User: The target is a Plasmid pRiA4b Orf3-like domain-containing protein from unclassified Flavobacteriaceae.

Target sequence: MIYRFRIVLDAEEDIFRDLELENRSTFEDLHNTIIQSFGLSGHEMATFYVTDDEWNQGEAIALTDMFDEPSRLMDQTTLNDIFTEEQKTALYIYDFLNMWTFFVTCVEEAESVSGVSYPHLVFSHGNVPDEAPPKQYEQADGKSSDLDHESWEDNGYPDDEWY

Starting binder: SEDHYTEEELREIERMARHYGLYDEFRRIFEMMNREQQARFIRFLMKLKRVRGKMSREEFVEKLREPLAFFRRAVEASQARRAQ

The two are predicted to dock like this:
Amino acid sequence: MIYRFRIVLDAEEDIFRDLELENRSTFEDLHNTIIQSFGLSGHEMATFYVTDDEWNQGEAIALTDMFDEPSRLMDQTTLNDIFTEEQKTALYIYDFLNMWTFFVTCVEEAESVSGVSYPHLVFSHGNVPDEAPPKQYEQADGKSSDLDHESWEDNGYPDDEWY
Amino acid sequence: SEDHYTEEELREIERMARHYGLYDEFRRIFEMMNREQQARFIRFLMKLKRVRGKMSREEFVEKLREPLAFFRRAVEASQARRAQ
């Protein structure tokens, strides 16, 4: 079985790629396919967030475990662990400094085609800009990504905490 | 989503960077950034600081160097694109 994804860059212009991946592919496979289809370098940090229908960020699926926190890792999470009949959407954020933001929708499930290699770029629309575009979409509940935690309770660690 | 950091947050990160011998690299990267980038950078480092006690000094220094390299590349790429 394969999933067909529409990946839309958060931008003023209409810029998207349609991708097909086997449903047992990992989120790291999807990350790499997005990077390649949009012509990004792939050398930066990245995270997916599972979302609701209003694009509110939920559980993170991170490329690396930078924070030693309980979160899913991209290379250990298959697409069919997350995408179901009731769960079709995620956000993908590439480069935590510049915040390239992509809307990920699983639009179709189908049988794989014999002789076709997956992942597979199905359709490409729009030119990718040189710089991350200004954000066009705000989260409906006002929450931020994991990097923009609303509560930083760990304020003021003086040098004595370090030893 | 906020484009701000406090002076106290900056001083905390500068103190950490000095403690681990990374202050010059931190300042160089920081000064290349715009305000939004600076806020994101400080917030990331504050989050990373929270896991210091879970590892050795040597492990934590490596955990600091890796994202500094990522942020440096991101800001340098952004500046190179503007110069075109």

Every structure here is predicted, and every binding outcome is inferred from those predictions rather than measured.

Would the binder mutations F44W, R50Y and V51L change how it binds the target?

Model: Yes, it is predicted to bind more weakly, so the starting design remains the incumbent. There, F44 rests against target M45, F67 and F96, V51 also touches F67, and R50 forms a salt bridge with target E69. The mutant cannot be placed reliably, so the responsible mutation is unclear.

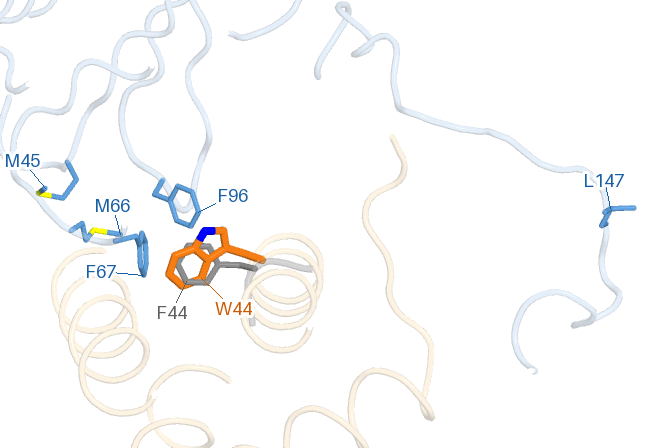
F44W beside target M45, F67 and F96, with the old side chain gray, the new one orange and target residues blue. Dashes in these pictures mark polar contacts in a single prediction; a bond that most other predictions lack is treated as absent in the text.

User: Do F44Y, P67L and A74S improve binding?

Model: Yes, the predicted gain is large, and this mutant becomes the incumbent. Y44 keeps target F67 and F96 while trading M45 for L147. L67 meets target M45 and F67, where proline touched M66. S74 keeps alanine's contact with target L97 and adds hydrogen bonds to D95 and N98, plus a backbone bond to E44. Better packing, new polar bonds and a helix freed of proline could all contribute.

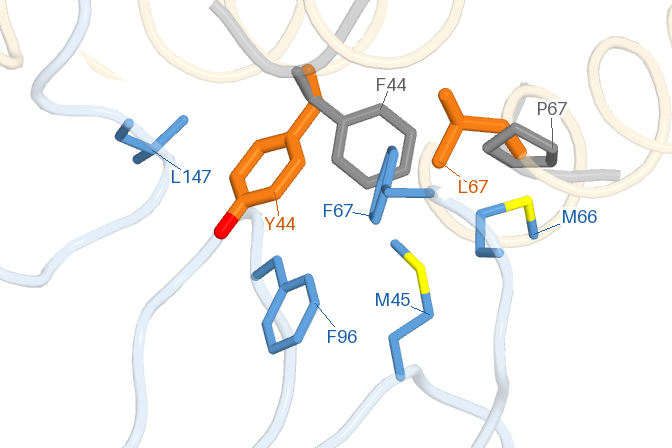
F44Y and P67L among target M45, M66, F67, F96 and L147.

User: Do K54E, F71N and V75D weaken the interaction?

Model: Yes, severely in the prediction, which finds no dependable pose. In the incumbent, K54 touches target D68, F71 covers target M45, F96 and L97, and V75 also meets L97. Polar replacements probably suit that greasy patch poorly, and glutamate may repel D68.

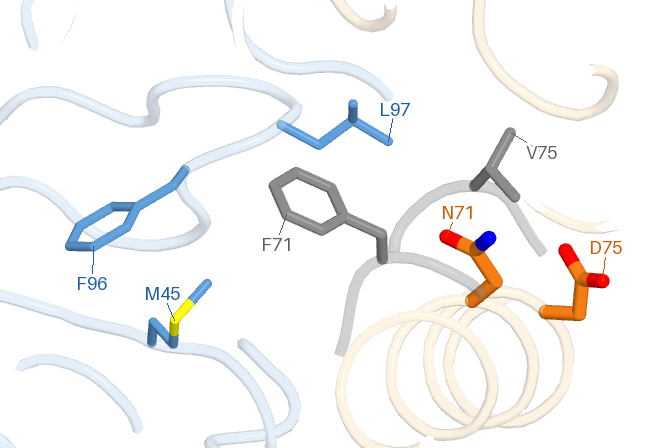
F71N and V75D overlaid on the incumbent's pose, near target M45, F96 and L97.

User: Would E12K bind any differently from the incumbent?

Model: No, predicted binding is essentially unchanged, so E12 stays. This helix 1 position only grazes the target, at Y157 and Y163 before and D154 after. Binder K49 gains a salt bridge to D154, perhaps offsetting lost contacts with Y163.

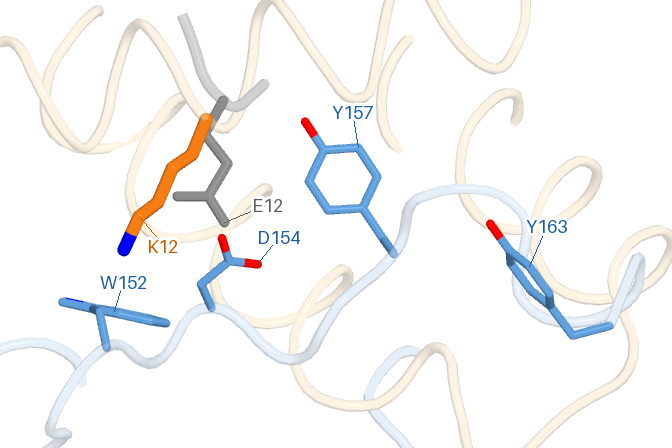
E12K near target D154, Y157 and Y163.

User: Do E12L, Y44R and S74G improve binding?

Model: No, they make predicted binding far worse, leaving no trustworthy pose. E12 is peripheral, but arginine brings a charge to where Y44 meets target F67, F96 and L147. Glycine removes the S74 hydroxyl beside target D95 and N98 and may loosen helix 4. Either could be costly.

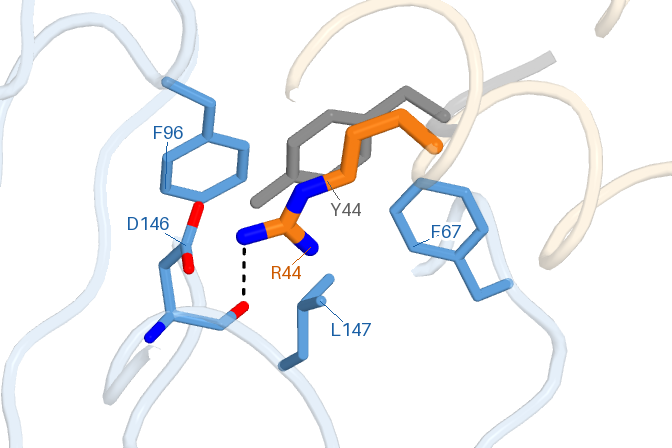
Y44R with target F67, F96 and L147.

User: Do K49D, S78K and R81A weaken the interaction?

Model: No, the modelled interaction is about as strong, and the incumbent stays. Binder position 49 swaps contact with target Y163 for a hydrogen bond to Y157. Position 78 exchanges its hydrogen bond to target N98 for contact with E131, and position 81 lets go of target D130. Gains and losses may cancel.

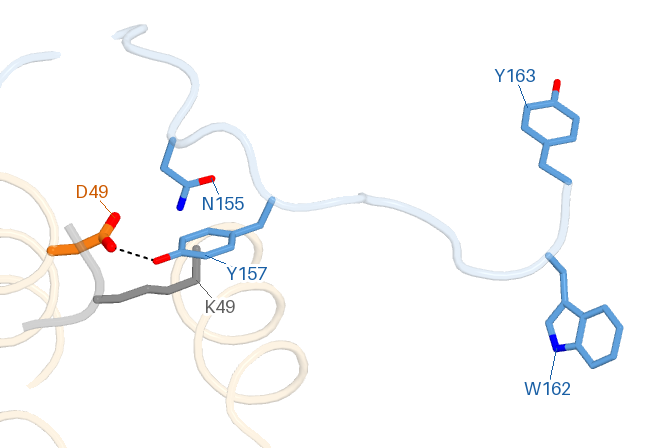
K49D near target Y157, W162 and Y163.

User: Would R40N make any difference to binding?

Model: Yes, this mutant is predicted to bind more strongly and becomes the incumbent. On helix 3, asparagine keeps arginine's packing and hydrogen bond with target L97, the bond going to its backbone, but loses M99. The binder shifts, and its Y44 picks up M99. A shorter, neutral side chain may permit a better fit while preserving the bond.

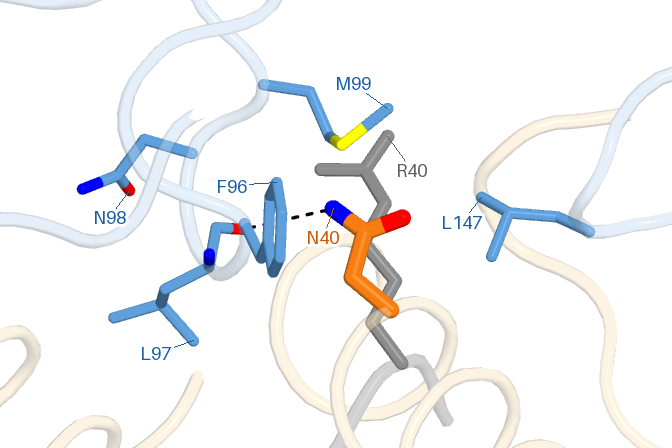
R40N beside target L97, N98 and M99.

User: Do E2Y, Y20H and R82K improve binding?

Model: No, they are computed to be roughly neutral and are not kept. Y2 rests on target K135 and S144, where glutamate only skimmed K135, and position 82 makes fuller contact with target E131. Against that, position 20 loses target W162, and the shifted binder loses its S74 bond to target D95.

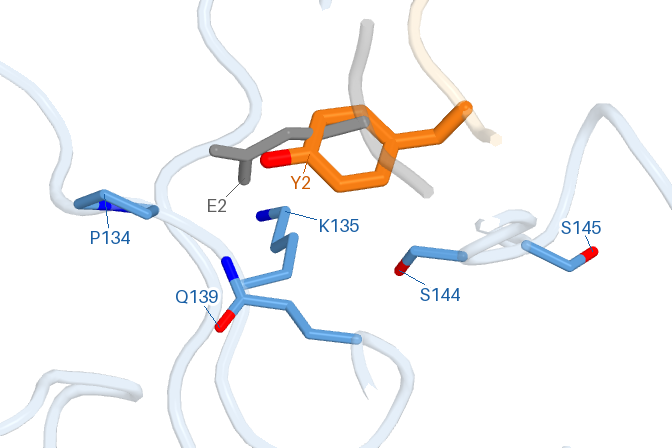
E2Y near target K135 and S144.

User: Do M33I, R43Y and A77E weaken the interaction?

Model: No, the predicted interaction tightens, and all three carry forward. I33 touches target L97 as methionine did. Position 43 leaves target L147 to lie against K143 and hydrogen-bond to its backbone. E77 bonds to target S41 and H43, where alanine had no lasting contact. The added bonds may outweigh repulsion between E77 and target E44, though no mutation is tested alone.

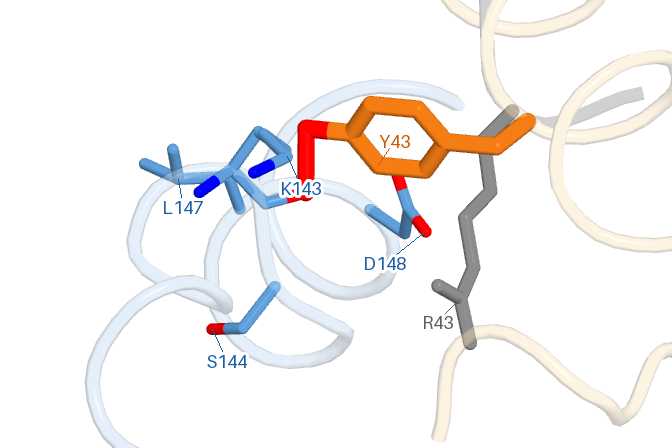
R43Y beside target K143 and L147.

User: Would R15L, R57E and E77I alter binding?

Model: No, essentially no change is predicted, so the incumbent stands. Binder positions 15 and 57 lose only glancing contacts with target D159 and W162. In a shifted pose, I77 merely brushes target S41 and E44. Losing glutamate's hydrogen bonds may be balanced by relief from charge repulsion.

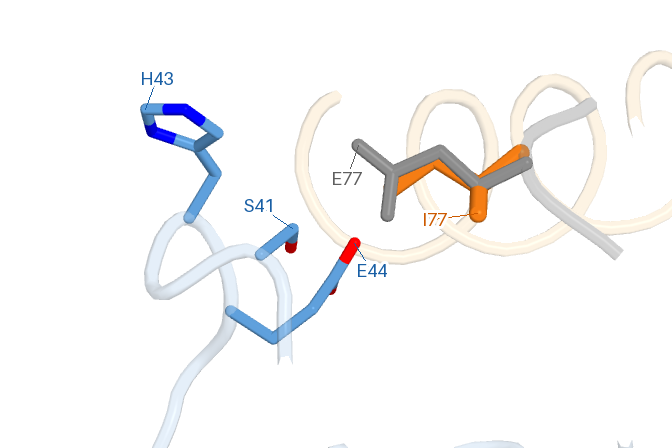
E77I with target S41, H43 and E44.

User: Do F41V, V51G and F70S improve binding?

Model: Yes, predicted binding improves, making this the incumbent. Binder position 41 still just grazes target L97, while position 51 gives up target F67 and skims D68. S70 keeps target M45, drops M66 and hydrogen-bonds to E44, which phenylalanine only leaned against. The binder resettles: its D3 pairs with target K135, its N40 and Y44 reach target M99, and its L67 loosens. The benefit may come from this rearrangement as a whole.

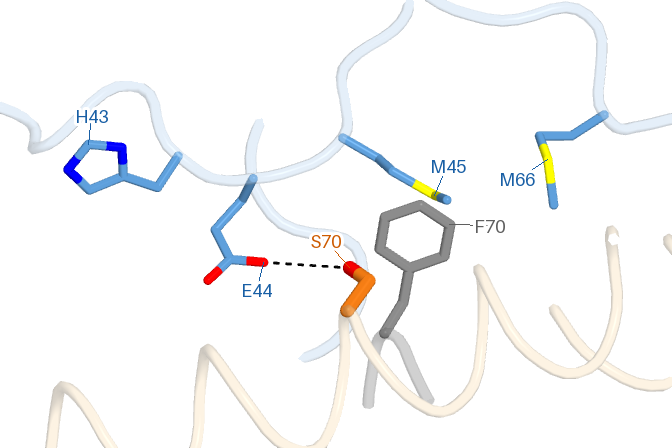
F70S beside target E44, M45 and M66.

User: Does K47A weaken the interaction?

Model: Yes, it is predicted to, so K47 stays. Alanine still touches target F67 from helix 3 but cannot form lysine's salt bridge to E69. Binder D3 also loses its bridge to target K135. The positive charge therefore seems to matter beyond packing alone.

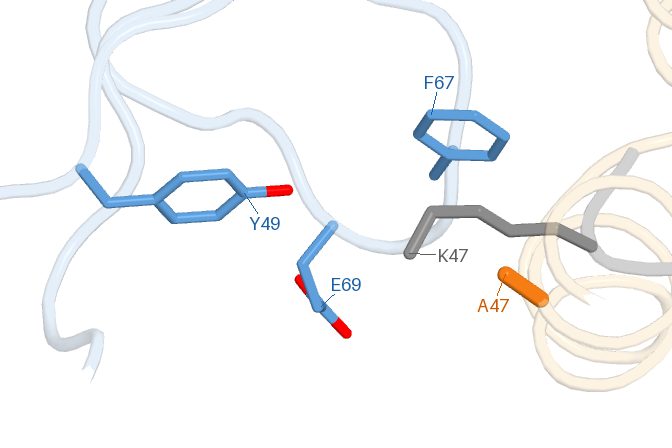
K47A with target Y49, F67 and E69.

User: Would H19F, F60R and L67I leave the binder binding any differently?

Model: Yes, more weakly in the model, so they are dropped. Position 19 adds target W162 to its Y163 contact, position 60 remains without a steady partner, and I67 settles against target M45 and F67, which leucine only brushes. Those contacts do not explain the decline. The shifted pose might: despite new backbone bonds to target D68, salt bridges break between binder K54 and D68, and between binder R73 and target E44.

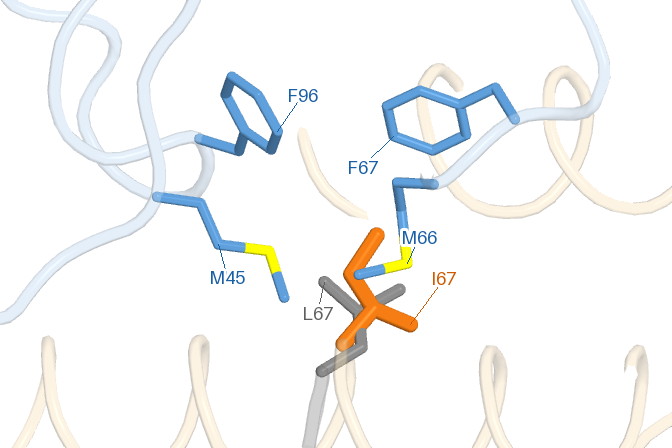
L67I among target M45, M66, F67 and F96.

User: Do F71Y, R81Y and R82Q improve binding?

Model: No, predicted binding is much worse. On helix 4, R81's hydrogen bond to the target D130 backbone and R82's salt bridge with target E131 both vanish as the pose shifts. Y71 retains target F96 and L97, though its hydroxyl may be unwelcome in that nonpolar spot. These effects cannot be separated.

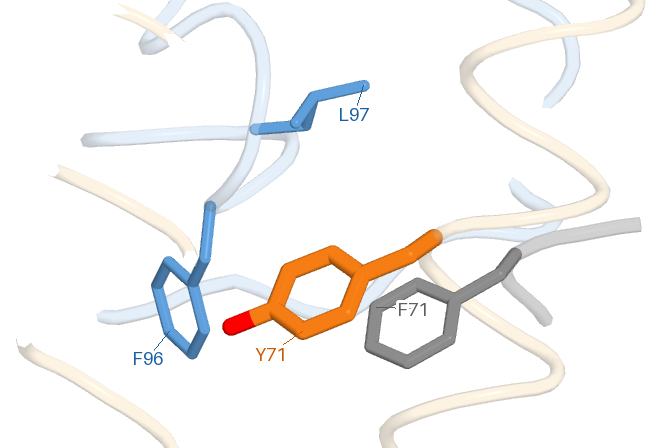
F71Y beside target F96 and L97.

User: Do Q37P, K47D and L48V weaken the interaction?

Model: Yes, the expected loss is large, and no reliable pose emerges. In the incumbent, Q37 touches target L97 and bonds to N98, while K47 and L48 both contact target F67. Proline removes the bonding amide, aspartate probably repels K47's partner, target E69, and valine may fall short of F67.

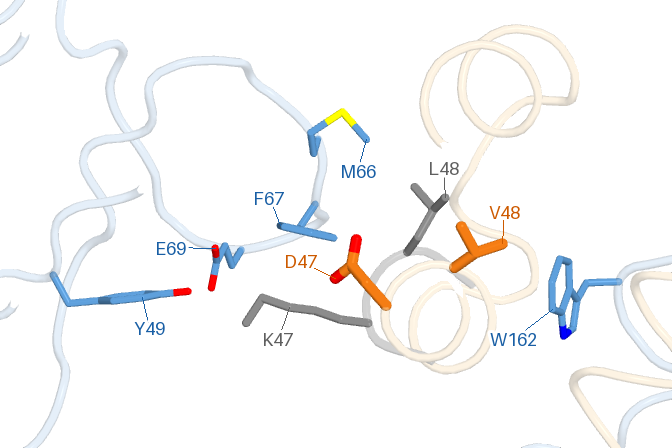
K47D and L48V overlaid on the incumbent's pose, near target F67 and E69.

User: Would E2D, L48Y and L67I change binding?

Model: Yes, it is predicted to be far weaker, with the binder's placement uncertain. E2 only skims target K135, and L67I appears in an earlier mutant that is weaker but still docks. That casts suspicion on L48Y, whose ring may crowd target F67 where leucine fits.

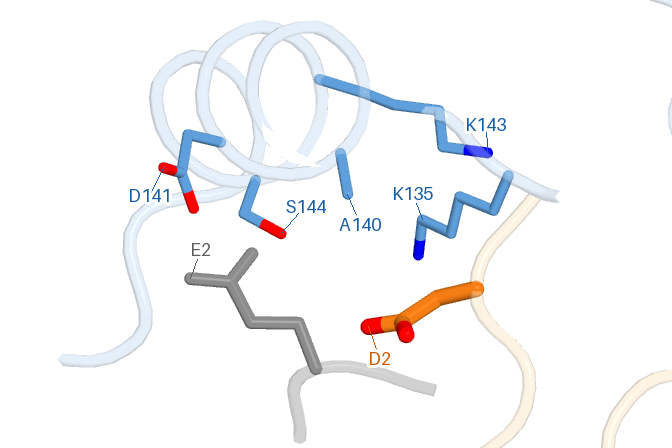
E2D overlaid on the incumbent's pose, near target K135, K143 and S144.

User: Which design comes out best overall?

Model: The incumbent carrying M33I, R40N, F41V, R43Y, F44Y, V51G, P67L, F70S, A74S and A77E, which is predicted to bind far better than the start.

Its sequence: SEDHYTEEELREIERMARHYGLYDEFRRIFEMINREQQANVIYYLMKLKRGRGKMSREEFVEKLRELLASFRRSVEESQARRAQ

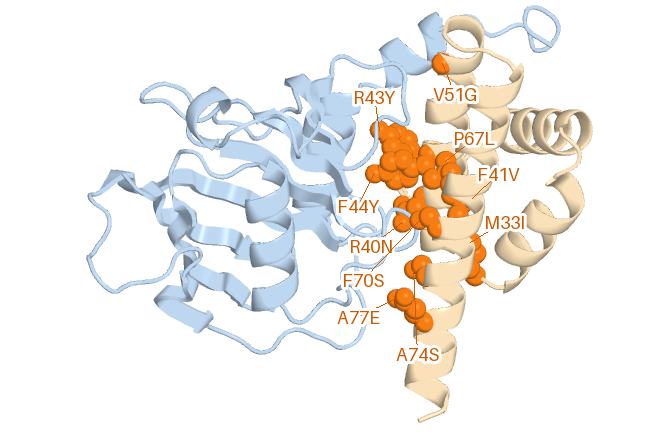
The final complex, with the target pale blue, the binder pale orange and side chains that differ from the start as orange spheres.

User: What does this target want from a binder?

Model: The predictions favor helices 3 and 4 covering target F67, F96, L97 and M99, with aromatic rings at binder Y44 and F71 and a leucine at 48. Around that patch they favor compact hydrogen-bonding side chains: N40 for the target L97 backbone, S70 for target E44, and S74 for target D95 and N98. Binder Q37 also bonds to N98.

Positive binder residues meet the acidic loops, with K47, K54, R73 and R82 pairing with target E69, D68, E44 and E131, respectively. N40 and K47 have the clearest support, since the other preferences rest on grouped mutations or contacts alone. Binder positions 12 and 77 appear tolerant.

The predictions disfavor removing the positive charge at 47. More tentatively, they argue against tryptophan or arginine at 44, valine or tyrosine at 48, added polarity at 71 and 75, and losing both arginines at 81 and 82.